User: What surface of the actinomycete quinol monooxygenase YgiN does this nanobody cover?

Target: MTLCHPPLTGAEIAIIGQGVIDESRRADLMERLEVLRRIAADEPGTLAWQWYCDLKDPSVLCVYELYSDREALDLHREHVLHLLPGVGECFSTPIAPRRVRPMASRA

Starting nanobody: QVQLVESGGGLVQAGGSLRLSCAASGFPYSNYILYWYRQAPGKEREWVAAIITKSGRTEYADSVKGRFTISRDNAKNTVYLQMNSLKPEDTAVYYCYVFEDEDYWGQGTQVTVSA

A model of the two together, with the target as the first chain:
Amino acid sequence: MTLCHPPLTGAEIAIIGQGVIDESRRADLMERLEVLRRIAADEPGTLAWQWYCDLKDPSVLCVYELYSDREALDLHREHVLHLLPGVGECFSTPIAPRRVRPMASRA
Amino acid sequence: QVQLVESGGGLVQAGGSLRLSCAASGFPYSNYILYWYRQAPGKEREWVAAIITKSGRTEYADSVKGRFTISRDNAKNTVYLQMNSLKPEDTAVYYCYVFEDEDYWGQGTQVTVSA
């Protein structure tokens, strides 16, 4: 069985979280997310950048982002700083993302 | 024990200036984004400005561009919001906010702009 991406090194930072979409702004949110996705796709240190709808409640948006290290995360944040407030305004319950790392330390 | 403490609010006449401070302590990271939000009575919190503490890169809401300036003092771990040409619609409680491993909000400082 082949994994979808290389094994993690242990230096990675992932962001996971969820928020509730303001339905009156859903179309605007989708346009903004596409801009963010294109930026993320051009960043060598952004290993995954995924946004999902909850299976039971399509107004719940879930996020998964994976960065090769803290510097990669910081670079992404620099690239998108001017876009983040507009994304946040599209939620009725703000995303409260968590920063996580692989359970295994590097060895 | 992460702390964000705002100060510098007060009463000022329209056209005046105030400088807000947000003193940050206890963060395990040296680089984070610090945001200023404001909330007028009966309204939702509204983003005002942001700064990346390491690079100094800043962004502003359209309603405050050209009037407000966010800056930092690395030696004091303090971020400032210089508010010039204040208008009555700038009246609000101003909060600093940092998102890292969780949401960190200050207690807020009141700014009141009289006509």
């Amino acid at each position: 069985m082949t994994l979808c991406h290389p094994p993690l090194t242990g230096a990675e930072i992932a962001i996971i979280g969820q928020g509730v979409i303001d339905e009156s702004r859903r179309a605007d949110l989708m346009e903004r997310l596409e801009v963010l996705r294109r930026i993320a796709a051009d960043e060598p240190g952004t290993l995954a950048w995924q946004w999902y709808c909850d299976l039971k409640d399509p107004s719940v948006l879930c996020v998964y982002e994976l960065y090769s290290d803290r510097e990669a995360l910081d670079l992404h944040r620099e690239h998108v700083l001017h876009l983040l407030p507009g994304v946040g305004e599209c939620f009725s319950t703000p995303i409260a993302p968590r920063r996580v790392r692989p359970m295994a330390s590097r060895a | 024990q992460v702390q964000l403490v705002e100060s510098g609010g007060g009463l000022v006449q329209a056209g005046g200036s105030l400088r807000l401070s947000c003193a940050a302590s206890g963060f395990p990271y040296s680089n984070y984004i610090l945001y200023w939000y404001r909330q007028a009575p009966g309204k939702e919190r509204e983003w005002v400005a942001a700064i990346i503490t390491k690079s100094g890169r800043t962004e502003y809401a359209d309603s405050v561009k050209g009037r407000f300036t966010i800056s930092r003092d690395n030696a004091k771990n303090t971020v400032y919001l210089q508010m010039n040409s204040l208008k009555p619609e700038d009246t609000a409680v101003y909060y600093c906010y940092v998102f890292e491993d969780e949401d960190y909000w200050g207690q807020g400082t009141q700014v009141t702009v009289s006509a």

Reply: It covers a helical stretch of the target, with charged Arg70, Asp74, Arg77 and Glu78 followed by nonpolar Leu81 and Pro85, plus the nearby segment around Pro97 and Arg99. All structures and binding verdicts here are predictions from a modelled interface, not measurements. Numbering is sequential along each chain, rather than by an antibody scheme.

User: In CDR2, the binder's Ser55 hydrogen-bonds to target Glu78. How is binding affected by Ser55Glu?

Reply: Negatively, in the prediction. No reliable pose emerges, probably because a small hydrogen-bond donor becomes a carboxylate facing another carboxylate. The starting design remains the running best.

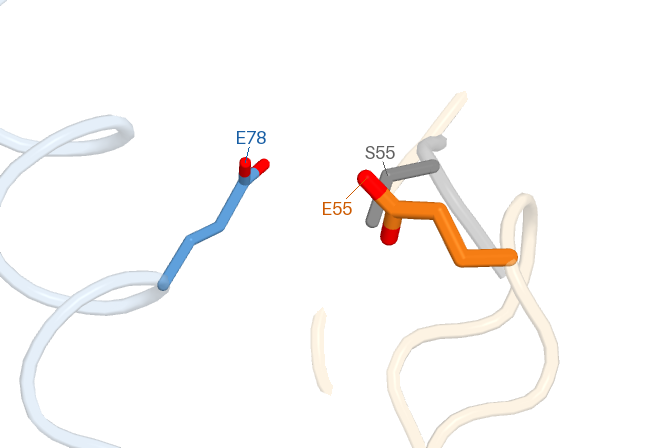
Ser55Glu near target Glu78, with the old side chain gray, the new one orange and target residues blue. In every panel, a dashed line is a polar contact in that particular model; the description keeps to bonds found in a majority of the models.

User: CDR3's Asp103 grazes target Ala96. Is Asp103Gln a help, a hindrance or neither?

Reply: A large predicted help, giving a new running best. Gln103 packs against target Pro94, and binder Phe99 gains target Ile95, although polar links to target His82 and Arg70 disappear. A longer, neutral side chain plausibly suits this nonpolar segment better.

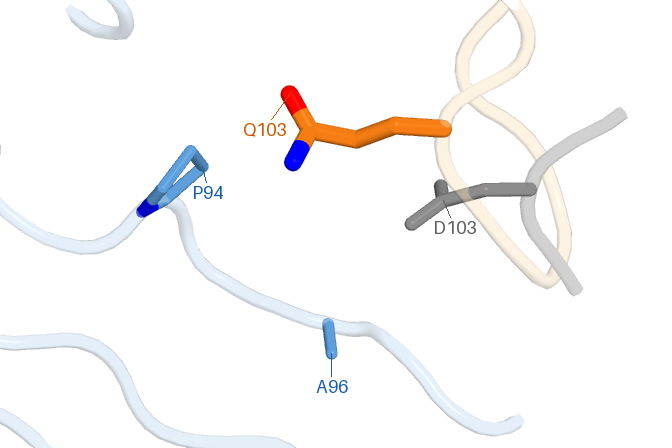
Asp103Gln with target Pro94 and Ala96.

User: CDR1's Ile33 rests against target Arg77 and Leu81, and Gln103 against Pro94. Predict the consequence of Ile33Leu with Gln103Ala.

Reply: Probably weaker engagement, so neither is kept. Leu33 retains only Leu81, and Ala103 just brushes target Pro97. The lost packing may outweigh the salt bridges gained elsewhere.

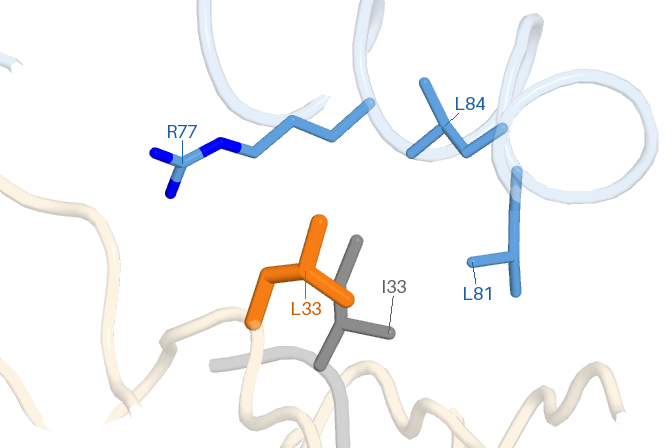
Ile33Leu with target Arg77, Leu81 and Leu84.

User: The binder's Glu100 forms salt bridges with target Arg77 and Arg99, while Asp101 skims Pro97. What do Glu100Gln and Asp101Glu do to affinity?

Reply: They sharply reduce predicted affinity and are dropped. Gln100 makes only a backbone hydrogen bond with target Arg99, and Glu101 makes glancing contacts. Removing the charge between two arginines is the likely cost, though it isn't tested alone.

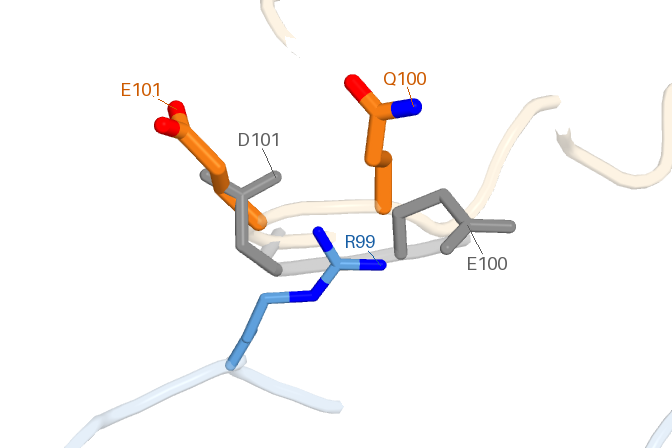
Glu100Gln and Asp101Glu with target Arg99.

User: Besides those Glu100 and Asp101 contacts, binder Tyr32 grazes target Arg77, and Glu59 lies against Leu81 and His82. Do Tyr32Asp, Glu59Thr, Glu100Pro and Asp101Gly tighten or loosen the modelled complex?

Reply: They loosen it greatly, leaving no trustworthy pose, and are discarded. CDR3 loses two acids, and proline and glycine may reshape it, but blame can't be assigned.

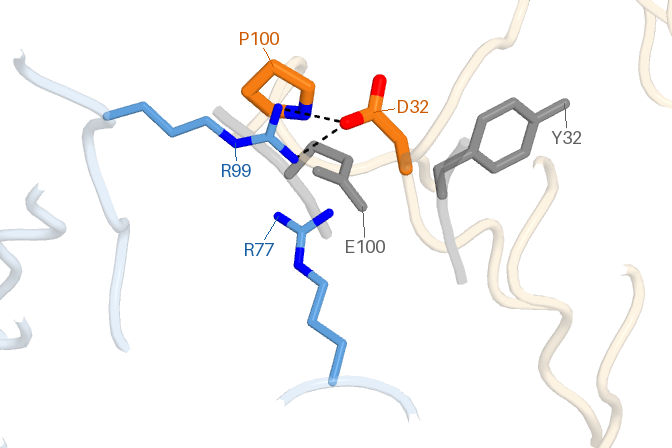
Glu100Pro and Tyr32Asp with target Arg77 and Arg99.

User: The binder's Arg57 hydrogen-bonds to the backbone of target Glu78 and packs against Leu81. How does Arg57Tyr affect binding?

Reply: Very negatively, the model says, so Arg57 stays. There is no dependable pose; perhaps a long, rigid ring fits poorly against the helix.

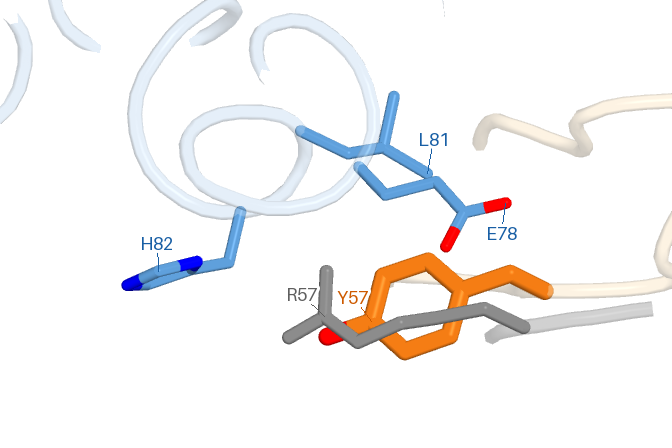
Arg57Tyr with target Glu78, Leu81 and His82.

User: Arg57 still touches target Glu78 and Leu81, and binder Phe99 covers Ile95, Ala96 and Pro97. What is your verdict on Arg57Pro with Phe99Tyr?

Reply: A predicted hindrance, so both are dropped. Pro57 hardly reaches the helix and cannot donate a hydrogen bond, while Tyr99 keeps only Pro97. Either loss could matter.

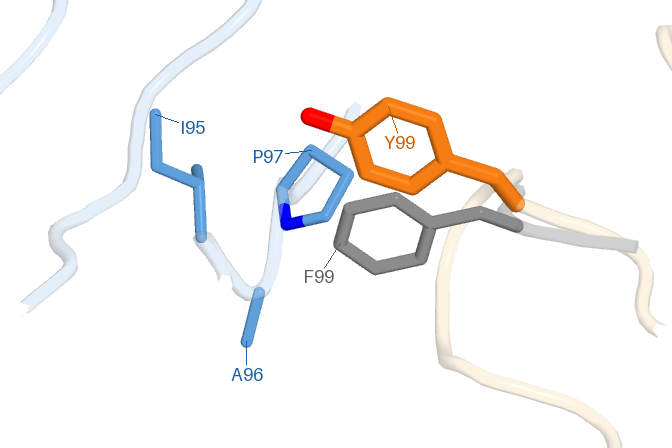
Phe99Tyr with target Ile95, Ala96 and Pro97.

User: Binder Tyr35 packs against target Pro85, with Arg57 as before. What follows for engagement from Tyr35Phe and Arg57His?

Reply: Probably stronger engagement, and both enter the running best. His57 hydrogen-bonds to target Glu78 and packs against it and Leu81, while Phe35 only skims Pro85. Histidine may fit more snugly, or shedding a hydroxyl may suit the nonpolar patch.

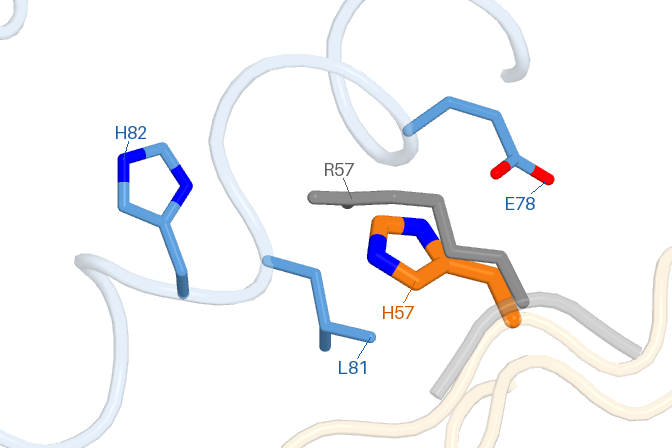
Arg57His with target Glu78, Leu81 and His82.

User: Now Phe35 skims target Pro85, and Phe99 rests on Ile95 and Pro97. What do Phe35Trp and Phe99Thr do to affinity?

Reply: They leave predicted affinity about where it is and aren't kept. Trp35 spreads over target Leu81, Leu84 and Pro85, whereas Thr99 scarcely meets Pro97 and Arg99. A gain and a loss may cancel.

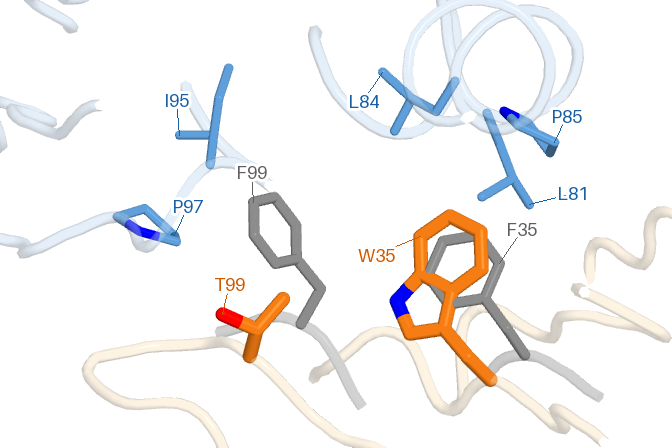
Phe99Thr and Phe35Trp with target Leu81, Leu84, Pro85, Ile95 and Pro97.

User: On the target, Ile33 touches Arg77 and Leu81, Phe35 grazes Pro85, Ile52 meets Glu78 and Leu81, and Gln103 meets Pro94. Do Ile33Leu, Phe35Tyr, Ile52Thr and Gln103Ala tighten or loosen the complex?

Reply: They loosen the modelled complex and are rejected. The pose shifts, carrying Leu33 to target Leu84 and Pro85, and Tyr35 to Gly88. CDR2 loses its hydrogen bonds to target Glu78, suggesting that the isoleucines may help position the binder along the helix.

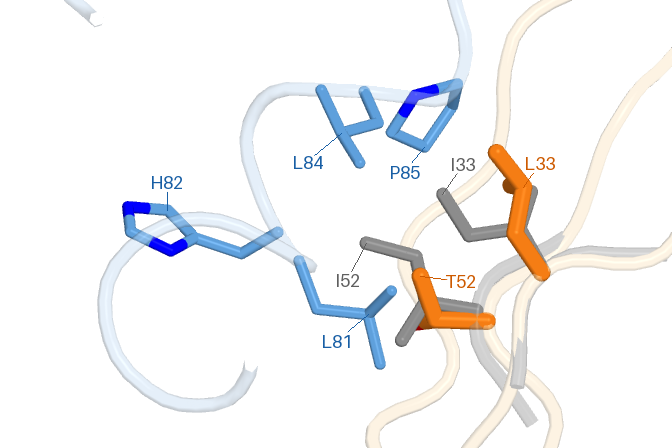
Ile33Leu and Ile52Thr with target Leu81, His82, Leu84 and Pro85.

User: Both isoleucines flank target Leu81, Glu100 pairs with Arg77 and Arg99, and binder Glu102 has no steady partner. How is binding affected by Ile33Lys, Ile52Asn, Glu100Tyr and Glu102Ile?

Reply: Very negatively in the model, with no credible pose, so none is kept. Polar groups beside a leucine and the loss of the bridging acid are both plausible causes.

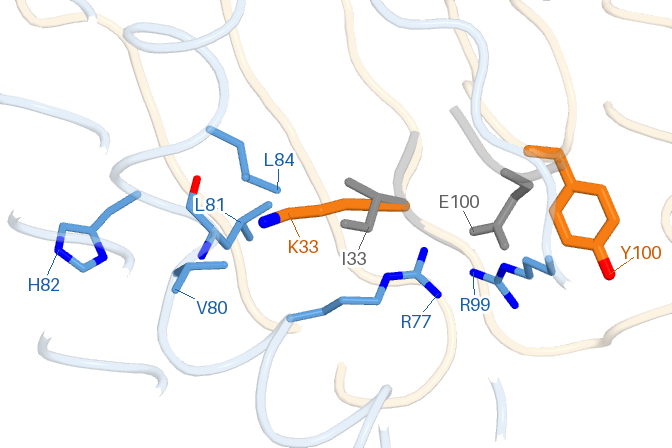
Ile33Lys and Glu100Tyr with target Arg77, Leu81 and Arg99 among the residues drawn.

User: Binder Lys54 has no steady partner, Phe35 grazes target Pro85, His57 holds Glu78 and Leu81, and Gln103 meets Pro94. Are Phe35Tyr, Lys54Arg, His57Arg and Gln103Glu a help or a hindrance?

Reply: A predicted hindrance, leaving the running best unchanged. Arg54 brushes target Asp74, Tyr35 brushes Leu84, Arg57 resumes its earlier contacts, and Glu103 loses touch. Undoing the accepted pair and restoring an acid at 103 could each contribute.

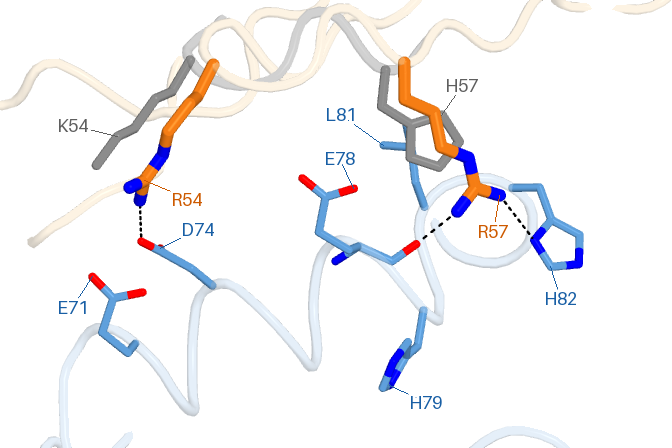
His57Arg and Lys54Arg with target Asp74, Glu78, Leu81 and nearby residues.

User: Binder Tyr32 only grazes target Arg77. Predict the consequence of Tyr32Asn.

Reply: Probably much weaker engagement, with no reliable pose, so Tyr32 stays. Such a light contact doesn't explain so large an effect.

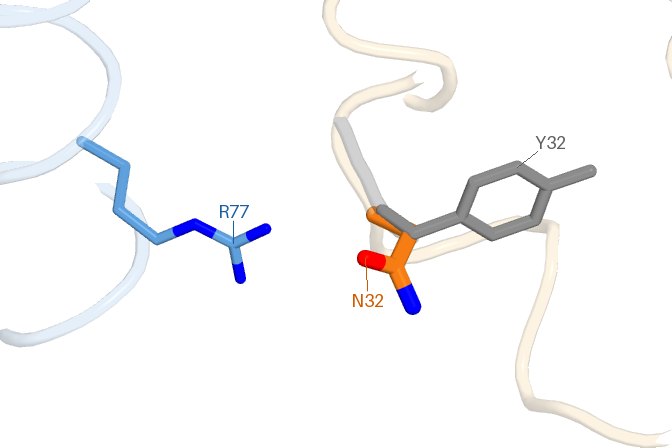
Tyr32Asn with target Arg77.

User: His57 hydrogen-bonds to target Glu78 and packs against it and Leu81. What does His57Val do to affinity?

Reply: It leaves predicted affinity essentially alone, and His57 stays. Val57 still packs against Glu78, and binder Phe99 gains target Pro94. The hydrogen bond appears dispensable.

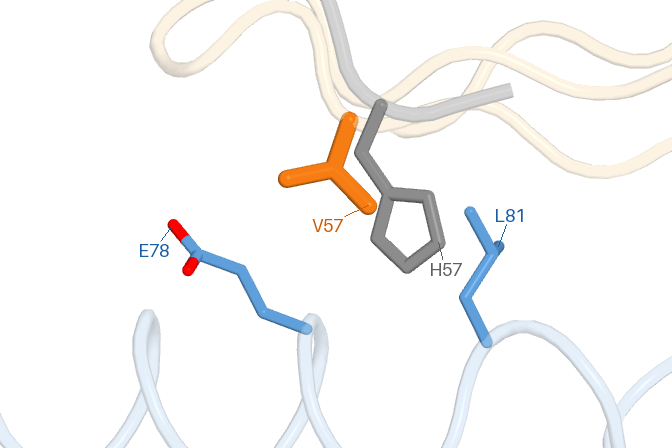
His57Val with target Glu78 and Leu81.

User: Binder Tyr29 and Lys54 have no steady partners, Asn31 skims target Arg70, Asp74 and Arg77, and Tyr32 skims Arg77. Do Tyr29Val, Asn31Gln, Tyr32Asn and Lys54Arg tighten or loosen the complex?

Reply: They tighten the modelled complex, and all four join the running best. In a shifted pose, Gln31 hydrogen-bonds to target Arg70 and Arg99. Arg54 forms a salt bridge with target Asp74 and packs against Arg70 despite their like charges, while Phe35 gains Leu81 and Leu84. Val29 and Asn32 make no lasting contact. Asn32 is costly alone, so its effect apparently depends on the accompanying edits.

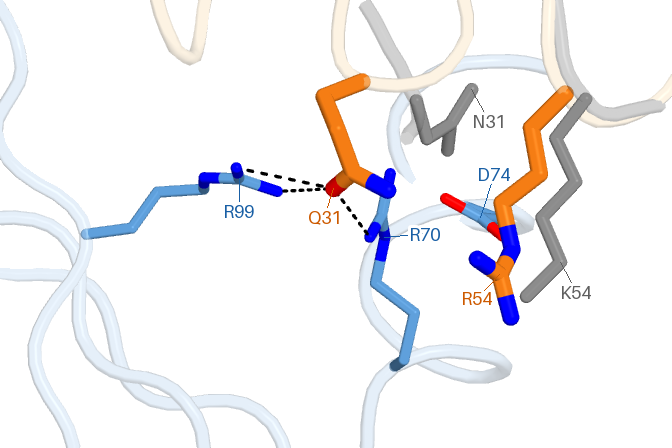
Asn31Gln and Lys54Arg with target Arg70, Asp74 and Arg99.

User: Binder Phe99 now rests on target Pro97, and Asp101 forms a salt bridge with target Arg99. How do Phe99Val and Asp101Glu affect binding?

Reply: Very negatively, by prediction, and both are dropped. Val99 still touches Pro97, but Glu101 loses Arg99, as does binder Gln31. The longer acid may misplace its charge, though the smaller valine could also contribute.

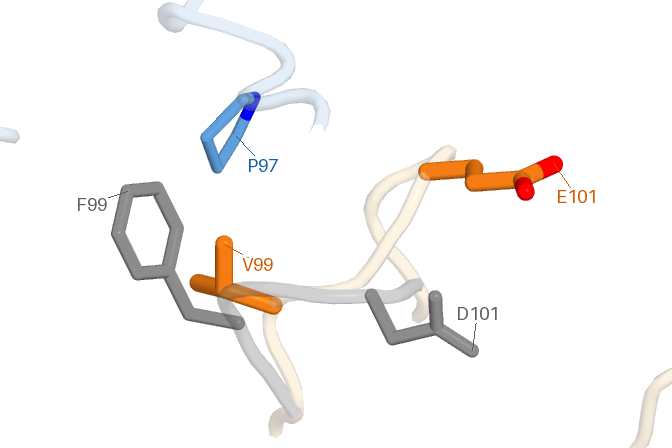
Asp101Glu and Phe99Val with target Pro97.

User: On the target, Gln31 bonds to Arg70 and Arg99, Phe35 covers Leu81, Leu84 and Pro85, Arg54 meets Arg70 and Asp74, and Gln103 holds Ala96 and Pro97. What is your verdict on Gln31Asn, Phe35Tyr, Arg54Lys and Gln103Ser?

Reply: A large predicted hindrance, so none is kept. No dependable pose remains. The shorter side chains may fall short of their partners, but the causes can't be separated.

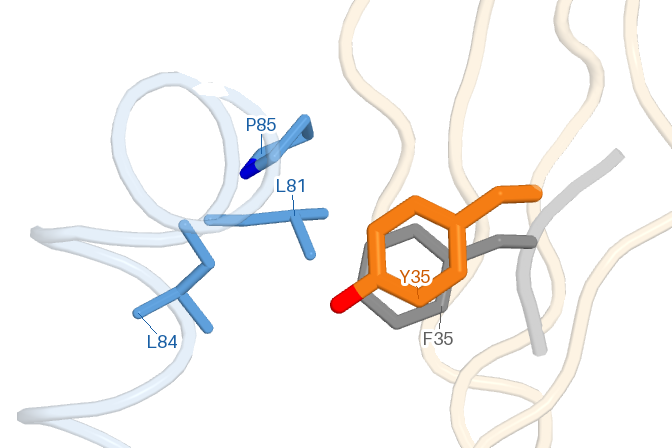
Phe35Tyr with target Leu81, Leu84 and Pro85.

User: Arg54 lies against target Arg70 and pairs with Asp74. Predict the consequence of Arg54Lys alone.

Reply: Probably weaker engagement, so Arg54 stays. Lys54 keeps the salt bridge but loses Arg70, and binder Gln31 and Gln103 each lose a hydrogen bond. In this pose, arginine's flat guanidinium group seems to offer packing that charge alone cannot replace.

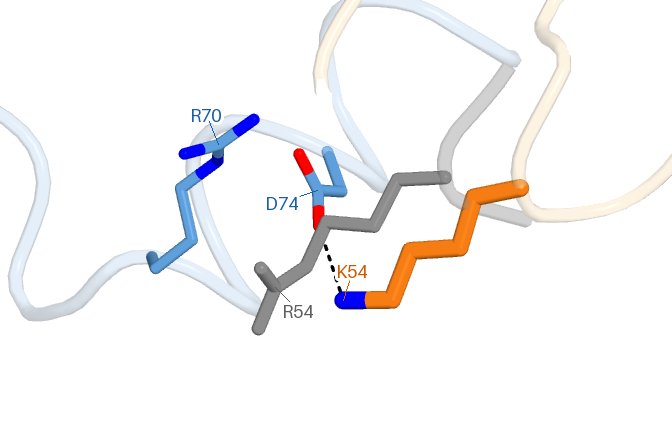
Arg54Lys with target Arg70 and Asp74.

User: Binder Phe99 packs against target Pro97. What does Phe99Ile do to affinity?

Reply: It reduces predicted affinity and is dropped. Ile99 has no steady contact, binder Gln103 lets go of Pro97, and Phe35 loses target Leu84. A flat ring probably covers the proline better than a branched chain.

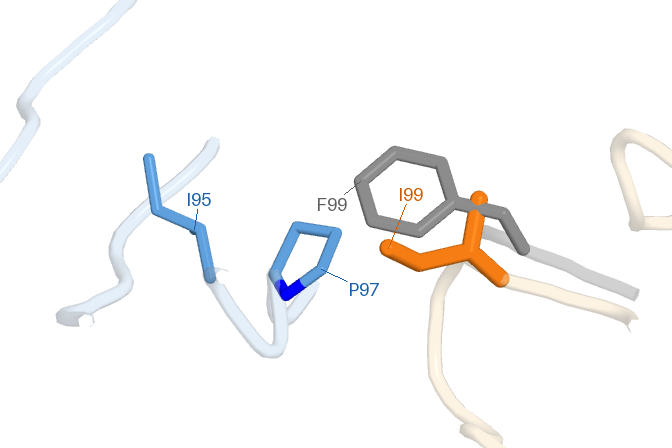
Phe99Ile with target Ile95 and Pro97.

User: Which design is best overall, and what does this target want?

Reply: The best carries Tyr29Val, Asn31Gln, Tyr32Asn, Tyr35Phe, Lys54Arg, Arg57His and Asp103Gln. It is predicted to bind far better than the start, with a confidently modelled interface.

Final nanobody: QVQLVESGGGLVQAGGSLRLSCAASGFPVSQNILFWYRQAPGKEREWVAAIITRSGHTEYADSVKGRFTISRDNAKNTVYLQMNSLKPEDTAVYYCYVFEDEQYWGQGTQVTVSA

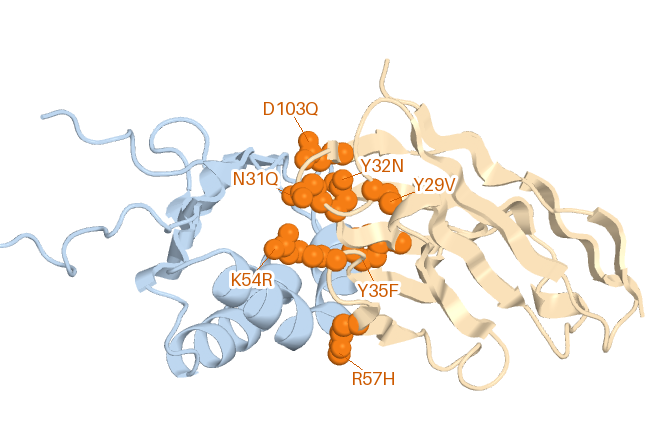
The final complex, with the target pale blue, the binder pale orange and changed side chains as orange spheres.

The predictions favor nonpolar cover for the target's helix around Leu81, Leu84 and Pro85, supplied by binder Ile33, Phe35, Trp47 and Ile52. At the charged end, they favor binder Arg54 against target Asp74 and Arg70, and the acids Glu100 and Asp101 facing target Arg77 and Arg99. Gln31 also bonds to target arginines, though its contribution is never isolated. Beside target Glu78, small, neutral Ser55 suits, with histidine or valine at 57. Along target Pro94 to Pro97, the preference is for Phe99's ring and neutral Gln103.

The predictions argue against glutamate at binder position 55, aspartate at 103, tyrosine at 57, lysine at 54 in the final pose, isoleucine at 99, and replacing Tyr32 with asparagine alone. Every combination that removes Glu100 or replaces Ile33 also fares worse, so both are best preserved.